Nanobody mutations against a bacterial uroporphyrin-III C-methyltransferase

Our target is a bacterial uroporphyrin-III C-methyltransferase: MFITKRVYEEPDKKDGIRVLVDRLWPRGLKKEEAGIDYWMKEIAPGNDLRKWFAHREERWEGFKSRYYEELKEKEELLKQLMDLGKGKKVTLLYAAKDEQRNNAQALLKVLKTK

Our starting binder is this nanobody: QVQLQESGGGLVQPGGSLRLSCAASGFTFEVAKDSWVRQAPGEGREWVSDIDWEDDDTFYADSVKGRFTIARDNVKNTLYLLMDSLKSDDTAVYYCARLTISGGRANSVSEHWGQGTQVTVSS

This is the structural model for those sequences.
Amino acid sequence: MFITKRVYEEPDKKDGIRVLVDRLWPRGLKKEEAGIDYWMKEIAPGNDLRKWFAHREERWEGFKSRYYEELKEKEELLKQLMDLGKGKKVTLLYAAKDEQRNNAQALLKVLKTK
Amino acid sequence: QVQLQESGGGLVQPGGSLRLSCAASGFTFEVAKDSWVRQAPGEGREWVSDIDWEDDDTFYADSVKGRFTIARDNVKNTLYLLMDSLKSDDTAVYYCARLTISGGRANSVSEHWGQGTQVTVSS
Repeated sequence: MFITKRVYEEPDKKDGIRVLVDRLWPRGLKKEEAGIDYWMKEIAPGNDLRKWFAHREERWEGFKSRYYEELKEKEELLKQLMDLGKGKKVTLLYAAKDEQRNNAQALLKVLKTK
Repeated sequence: QVQLQESGGGLVQPGGSLRLSCAASGFTFEVAKDSWVRQAPGEGREWVSDIDWEDDDTFYADSVKGRFTIARDNVKNTLYLLMDSLKSDDTAVYYCARLTISGGRANSVSEHWGQGTQVTVSS
């Protein structure tokens, strides 16, 4: 089972396995306070896509399309993430302020179609 | 052994400048990010600046923006903090920190800290 949560919200035991899916470490976040079990940096959008999107709402549909194409090349990482979710809750963590239009939401949609 | 050593702190008058250095040695894992963090007496640690290793993007706390500059020298394996227009509020112990990752997938994350260097801004 997968959900998303903003990384700056306090960790909760109900989060289960906490996986950071951003390429960059969240600004101002100390490791000892983050409660992050895994950082799957390589499953995140590539730098060019991340910088092109820059959280611009008009680019959201294009971002999703390009990110989905990137994920086709990352099947092993997707499998690892799916294996973590077998019989356990996995919370996908992200730093973006926009809780609806971010890479974790796009990734969640892909995971739910598997 | 991995090690971060800060230097360059000292006593300086308001409006003055300092350059802090952080020498890194013994690191064999991928570096994700280097940071400067400060701690004033009796206060918690306050983030000052980051440099992201993937593309050298730099970030600053509002309190230091325009006055401080983070930089790195990959040949010397050294991180710098150039501090200009210093104020009494900048008085603190300054730490460098390094975030490393190991593995290629669900990465292990390690955070490393230096011992700190004292900066005192006093008239």

The site combines loops and helices. The target's loops contribute R23 to W25, R27 to K30 and D37 to M40, while its helices contribute K31, E32, K41, N47, R50, K51, E76, L77, Q80 and L84. Numbering runs sequentially along each chain and follows no antibody scheme.

All structures and binding outcomes here are computer predictions, and none is measured. We compare each mutant with the parent sequence, meaning the best design up to that point. The starting nanobody has no reliable placement on the target, so we begin without contacts to reason from.

Mutant 1. F59I replaces an aromatic ring in the binder's CDR2, its partners unknown, with a branched aliphatic side chain. The mutant scores below the parent sequence. Its placement is also uncertain, so contacts cannot explain the drop.

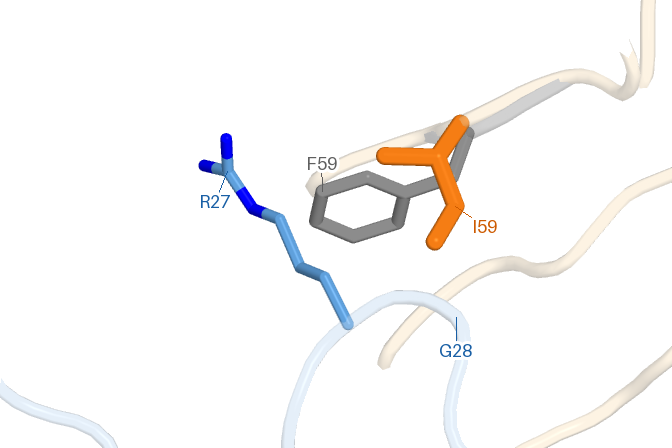
F59I near target R27 and G28, with the old binder laid onto the new pose, the old side chain gray, the new one orange and target residues blue. Only one of the repeated predictions is pictured each time, with dashes for its possible hydrogen bonds; the description keeps to bonds found in a majority of the models.

Mutant 2. K33P puts proline in place of a CDR1 lysine with no assigned contacts. Predicted binding is reduced, and the pose remains unsettled. Proline removes a charge and restricts the backbone, and either change could be responsible.

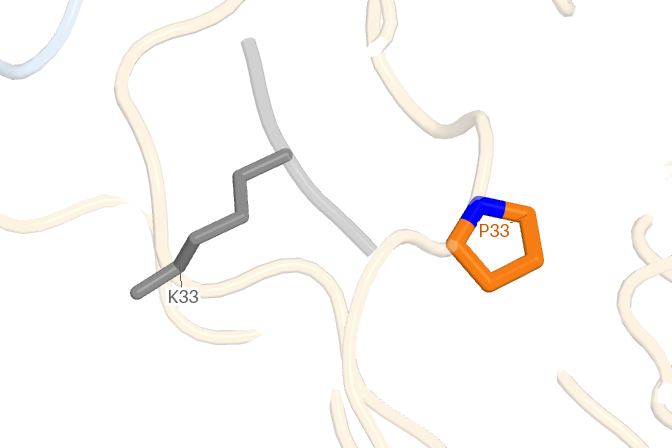
K33P, with the old binder laid onto the new pose and no target residue close enough to draw.

Mutant 3. E54R+F59S reverses a charge and trades a ring for a small hydroxyl side chain, at CDR2 positions whose partners are undefined. The pair is expected to reduce affinity. We get no dependable structure and cannot separate the two effects.

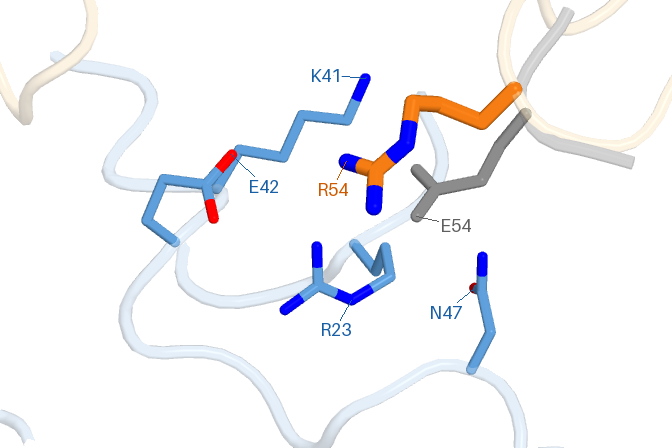
E54R with target R23, K41, E42 and N47.

Mutant 4. D52W+V109I enlarges an aspartate in CDR2 and a valine in CDR3, neither with established contacts. This combination scores below the parent sequence. The extra bulk may be hard to accommodate, but there is no trustworthy pose in which to check.

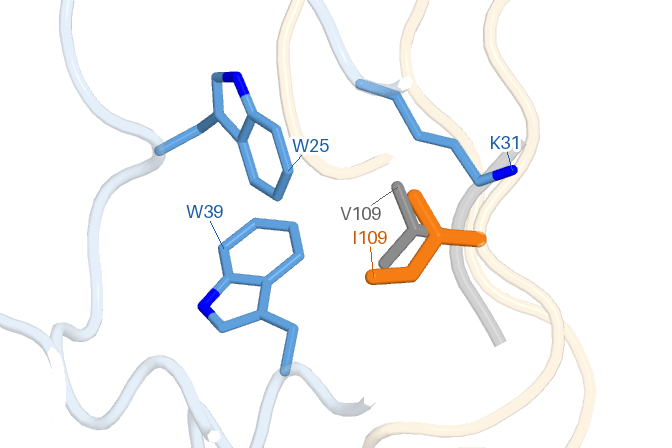
V109I with target W25, K31 and W39.

Mutant 5. D50R turns a short acidic residue of CDR2, with no known partner, into a long basic one. The mutation is expected to reduce affinity. The binder still has no clear position, and the cause stays open.

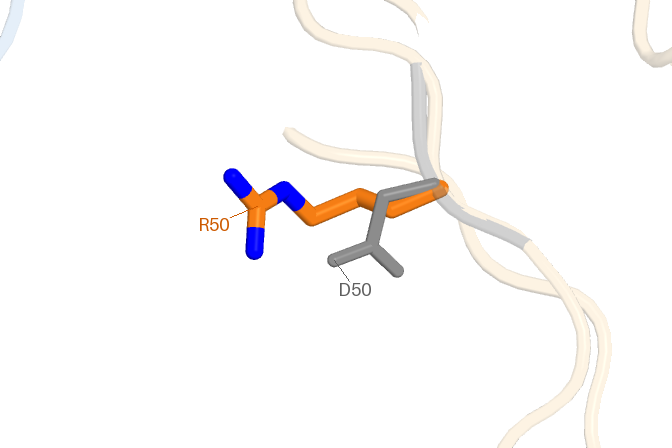
D50R, with the old binder overlaid on the new pose and no target residue near enough to show.

Mutant 6. V109A trims that same CDR3 valine to a methyl side chain. Predicted binding is reduced. Lost hydrophobic surface is a possible reason, though neither structure is firm enough to show it.

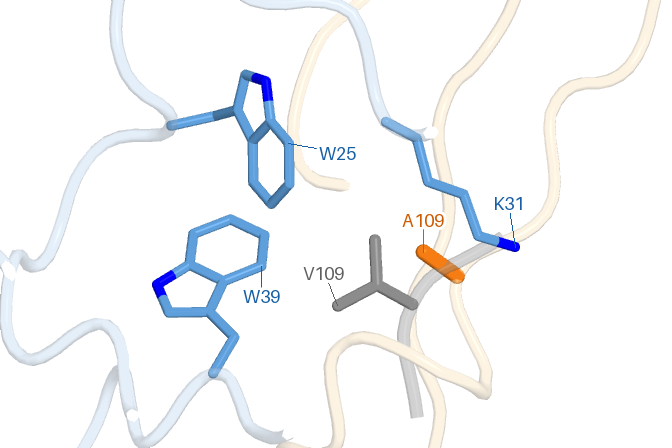
V109A beside target W25, K31 and W39.

Mutant 7. S110W+E111Y substitutes large aromatics for neighbouring polar residues of CDR3, whose contacts are unresolved. The mutant scores below the parent sequence. Aromatic rings often anchor interfaces, yet this pair produces no convincing pose.

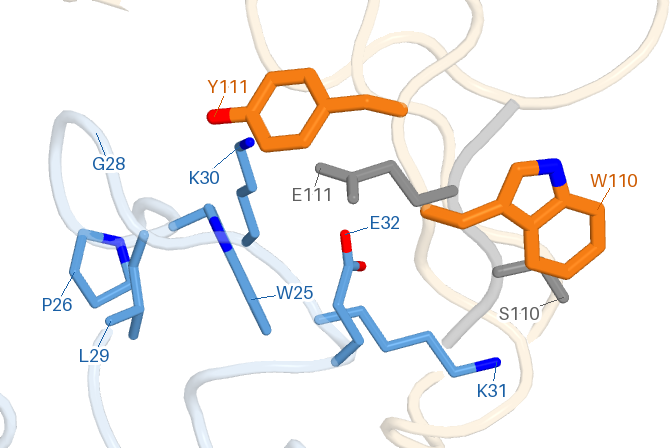
S110W+E111Y with target W25, P26 and G28 through E32.

Mutant 8. L99V shortens a CDR3 leucine that we cannot place against the target. This is expected to reduce affinity. The geometry stays uncertain, but the result suggests that hydrophobic character alone is insufficient here.

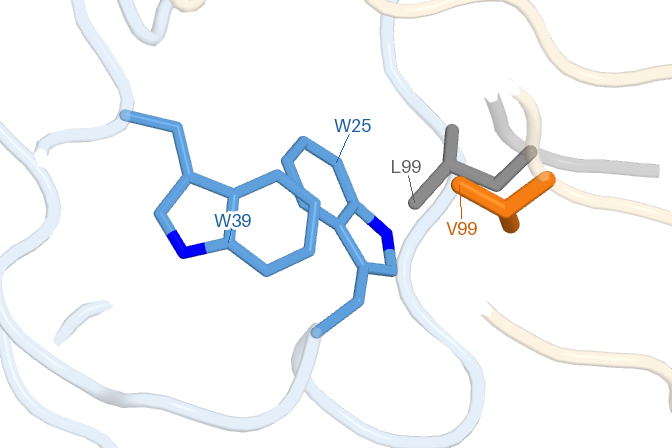
L99V with target W25 and W39.

Mutant 9. D52M returns to the CDR2 aspartate at position 52 and substitutes a flexible, uncharged side chain. Predicted binding is reduced, with no reliable contacts to inspect. As with the earlier tryptophan, a larger nonpolar residue may be unsuitable, although only methionine is tested alone.

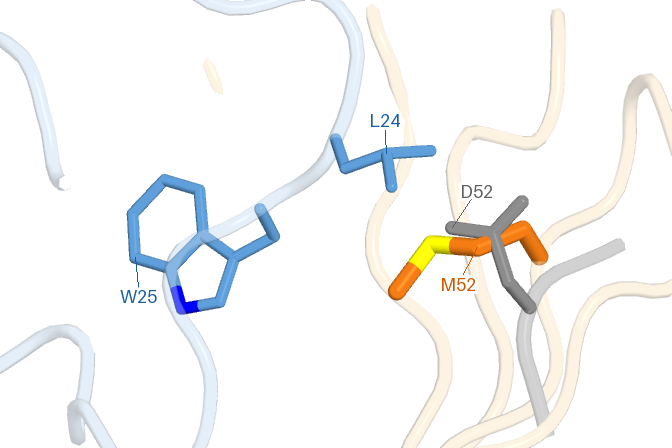
D52M with target L24 and W25.

Mutant 10. F59L exchanges the CDR2 phenylalanine, its partners still undefined, for leucine. It scores below the parent sequence and leaves the pose unresolved. Since isoleucine also falls short, the flat ring may offer something that aliphatic side chains lack.

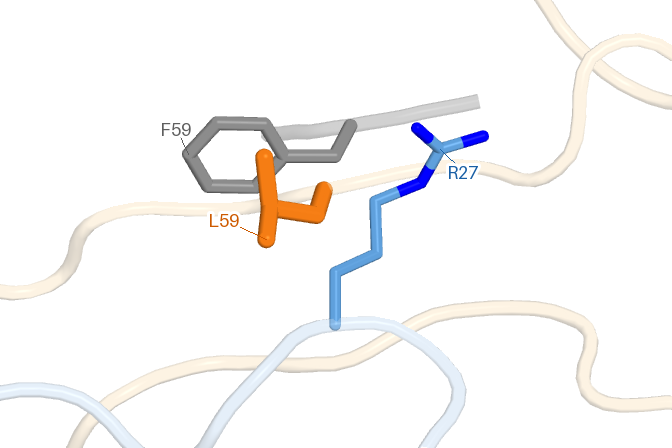
F59L beside target R27.

Mutant 11. L99Y gives the CDR3 leucine's place to a larger ring with a hydroxyl group. Predicted binding is reduced. We have no credible contacts before or after, but valine and tyrosine together suggest a preference for leucine's size and shape.

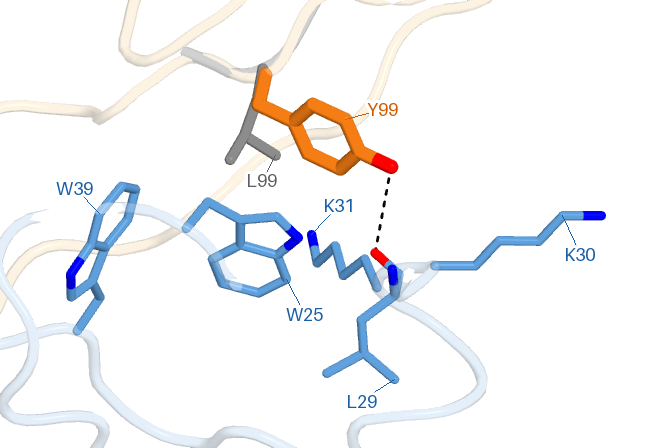
L99Y among target W25, L29, K30, K31 and W39.

Mutant 12. A32F adds a phenyl ring to a CDR1 alanine with no assigned partner. The change is expected to reduce affinity. Crowding is conceivable, though the uncertain placement cannot confirm it. The starting nanobody remains our parent sequence.

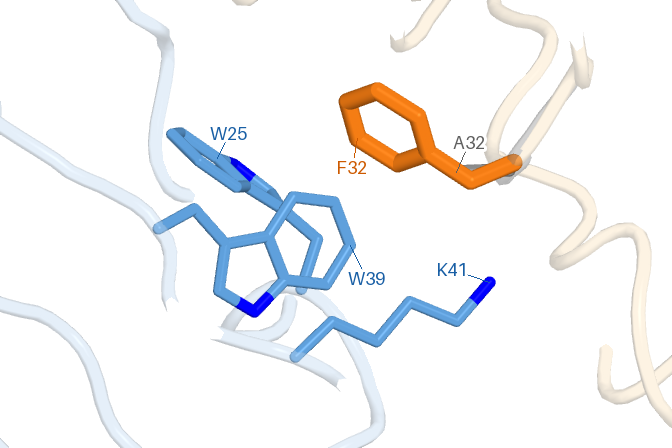
A32F with target W25, W39 and K41.

Mutant 13. A106L lengthens a CDR3 alanine whose contacts are likewise unknown. Predicted binding is improved, and the binder now takes a defined pose, with its L106 resting against target Y38, M40 and L84. These residues form a hydrophobic patch between a loop and a helix, which leucine probably fills better than alanine can. We carry A106L forward.

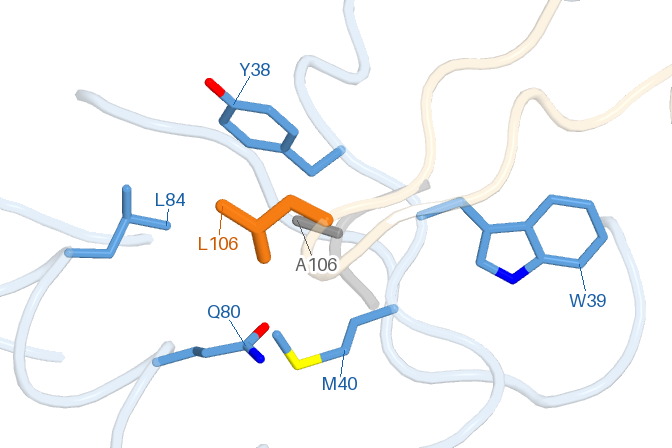
A106L with target Y38, W39, M40, Q80 and L84.

Mutant 14. N107L changes the next CDR3 residue. The asparagine makes a backbone-to-backbone hydrogen bond with target W39, and is further hydrogen bonded to the W39 backbone and to target E42. The mutant scores above the parent sequence. Leucine keeps the bond between backbones and lies against target W39 and K41. Asparagine's other hydrogen bonds disappear, as does the packing of binder E54 against target N47. Covering the tryptophan ring and the lysine's hydrocarbon stem plausibly outweighs these losses. N107L joins the parent sequence.

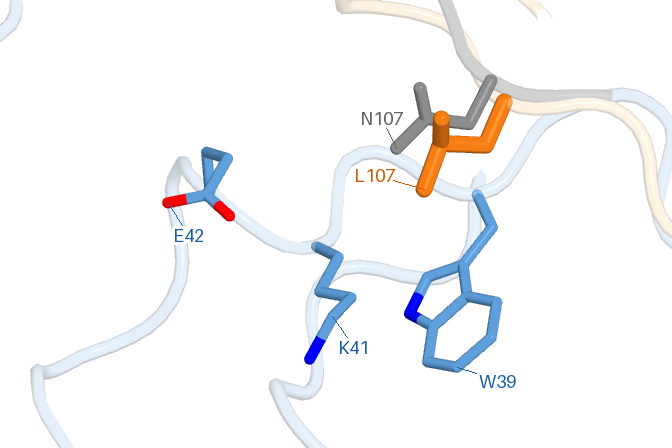
N107L with target W39, K41 and E42.

Mutant 15. D55T+R105I alters two loops. In CDR2, D55 has a hydrogen bond to target N47 and a salt bridge to target K51. In CDR3, R105 forms a salt bridge with target E76 and leans on target L77 and Q80. Together the mutations are expected to enhance affinity. T55 only grazes target L24, N47 and R50, while I105 retains the L77 and Q80 contacts and adds target M40. Binder L99 also gains contact with target K31. Isoleucine may extend the hydrophobic cluster around binder L106, and exposed salt bridges are often worth little, but we cannot credit either mutation separately. Both are carried forward.

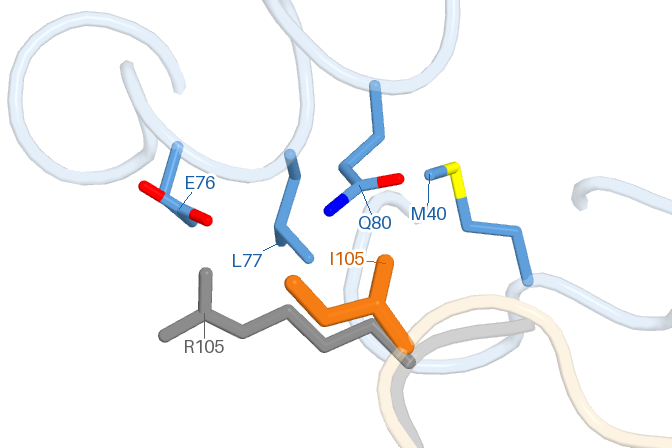
R105I with target M40, E76, L77 and Q80.

Mutant 16. S108T adds a methyl group to a CDR3 serine that has no persistent contact with the target. Predicted binding is essentially unchanged. Threonine does reach target Y38, but this added contact apparently brings little net benefit. The parent sequence keeps serine.

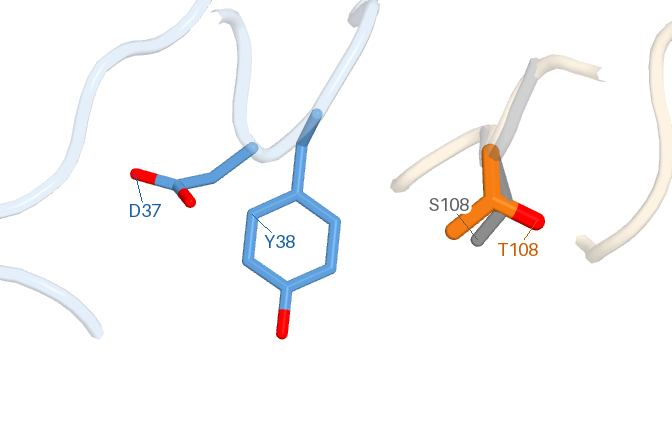
S108T beside target D37 and Y38.

Mutant 17. L107D puts a carboxylate where the binder's leucine lies against target W39 and K41 and bonds to the W39 backbone. The mutant scores far below the parent sequence. The backbone hydrogen bond survives, but the packing is gone, and binder I105 loses target M40 as well. No salt bridge to target K41 appears in return. The likely problem is a short, strongly hydrated group on a surface better suited to nonpolar contact, which also fits leucine's advantage over asparagine. We keep L107.

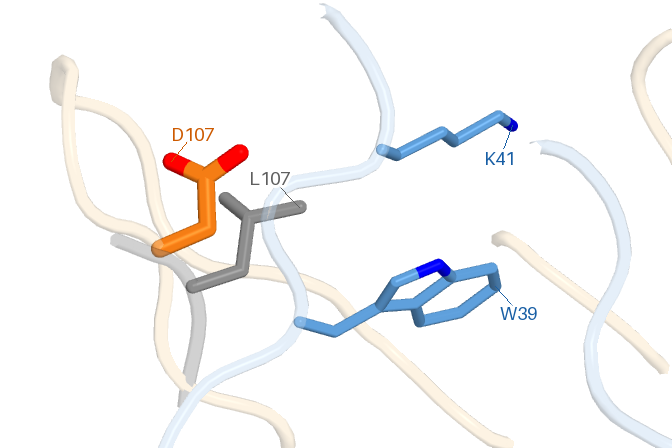
L107D with target W39 and K41.

Mutant 18. T55N introduces an amide where the CDR2 threonine lightly brushes target L24, N47 and R50. Predicted binding is reduced. Asparagine forms a hydrogen bond to target N47, as the original aspartate does, so the contacts alone do not explain the decline. Perhaps that bond fails to repay the cost of shedding water. T55 stays.

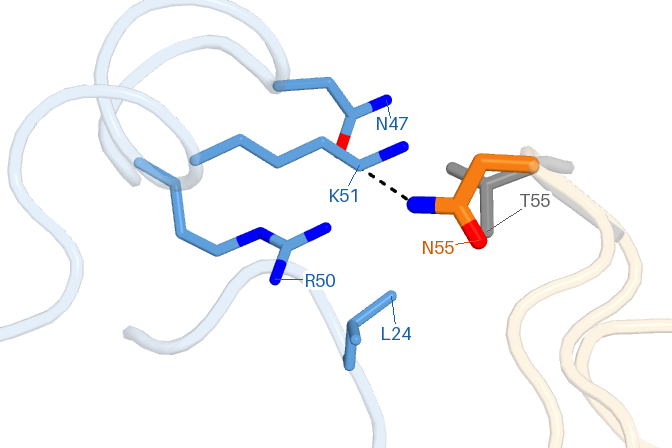
T55N with target L24, N47, R50 and K51.

The best design overall is mutant 15, which carries D55T+R105I+A106L+N107L relative to the start: QVQLQESGGGLVQPGGSLRLSCAASGFTFEVAKDSWVRQAPGEGREWVSDIDWETDDTFYADSVKGRFTIARDNVKNTLYLLMDSLKSDDTAVYYCARLTISGGILLSVSEHWGQGTQVTVSS

It scores far above the starting nanobody, and its interface is predicted with moderate confidence.

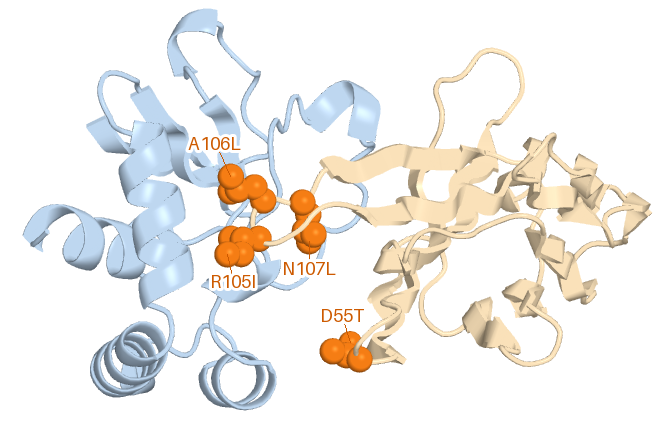
The whole final complex, with the target pale blue, the binder pale orange and the side chains that differ from the start as orange spheres.

So what does this target want from a binder? The predictions favor, above all, a run of aliphatic side chains in CDR3. Binder I105 meets target M40, L77 and Q80, and binder L106 covers target Y38, M40 and L84. Binder L107 rests on target W39 and K41 while bonding backbone to backbone with W39. Each leucine is supported by a single mutation, whereas the isoleucine is tested only alongside T55.

Around this core, the modelled binder gathers on the target's tryptophans. Binder A32, I101 and V109 touch target W39, and binder K33, L99 and V109 touch target W25. Target K31 is met by binder L99, V109 and E111, target L24 by binder D52 and F59, and target R27 by binder F59 and framework W47. The single mutations favor keeping a small residue at binder position 32, lysine at 33, aspartate at 50 and 52, an aromatic ring at 59, leucine at 99 and valine at 109, although those comparisons come from designs with uncertain poses.

Charge has its place in CDR2. In the final model, binder E54 forms salt bridges with target R23 and K41 and a hydrogen bond with target N47, while binder D57 pairs with target R50 and K51. Acidic side chains appear to suit both positions, though neither is tested alone.

The predictions argue most strongly against aspartate at binder position 107. They also disfavor asparagine at 55 or 107, proline at 33, and added aromatic bulk at 32, at 99, or at 110 and 111 together. On this surface, they favor well-fitted nonpolar contact around target Y38, W39 and M40 over extra side-chain hydrogen bonds.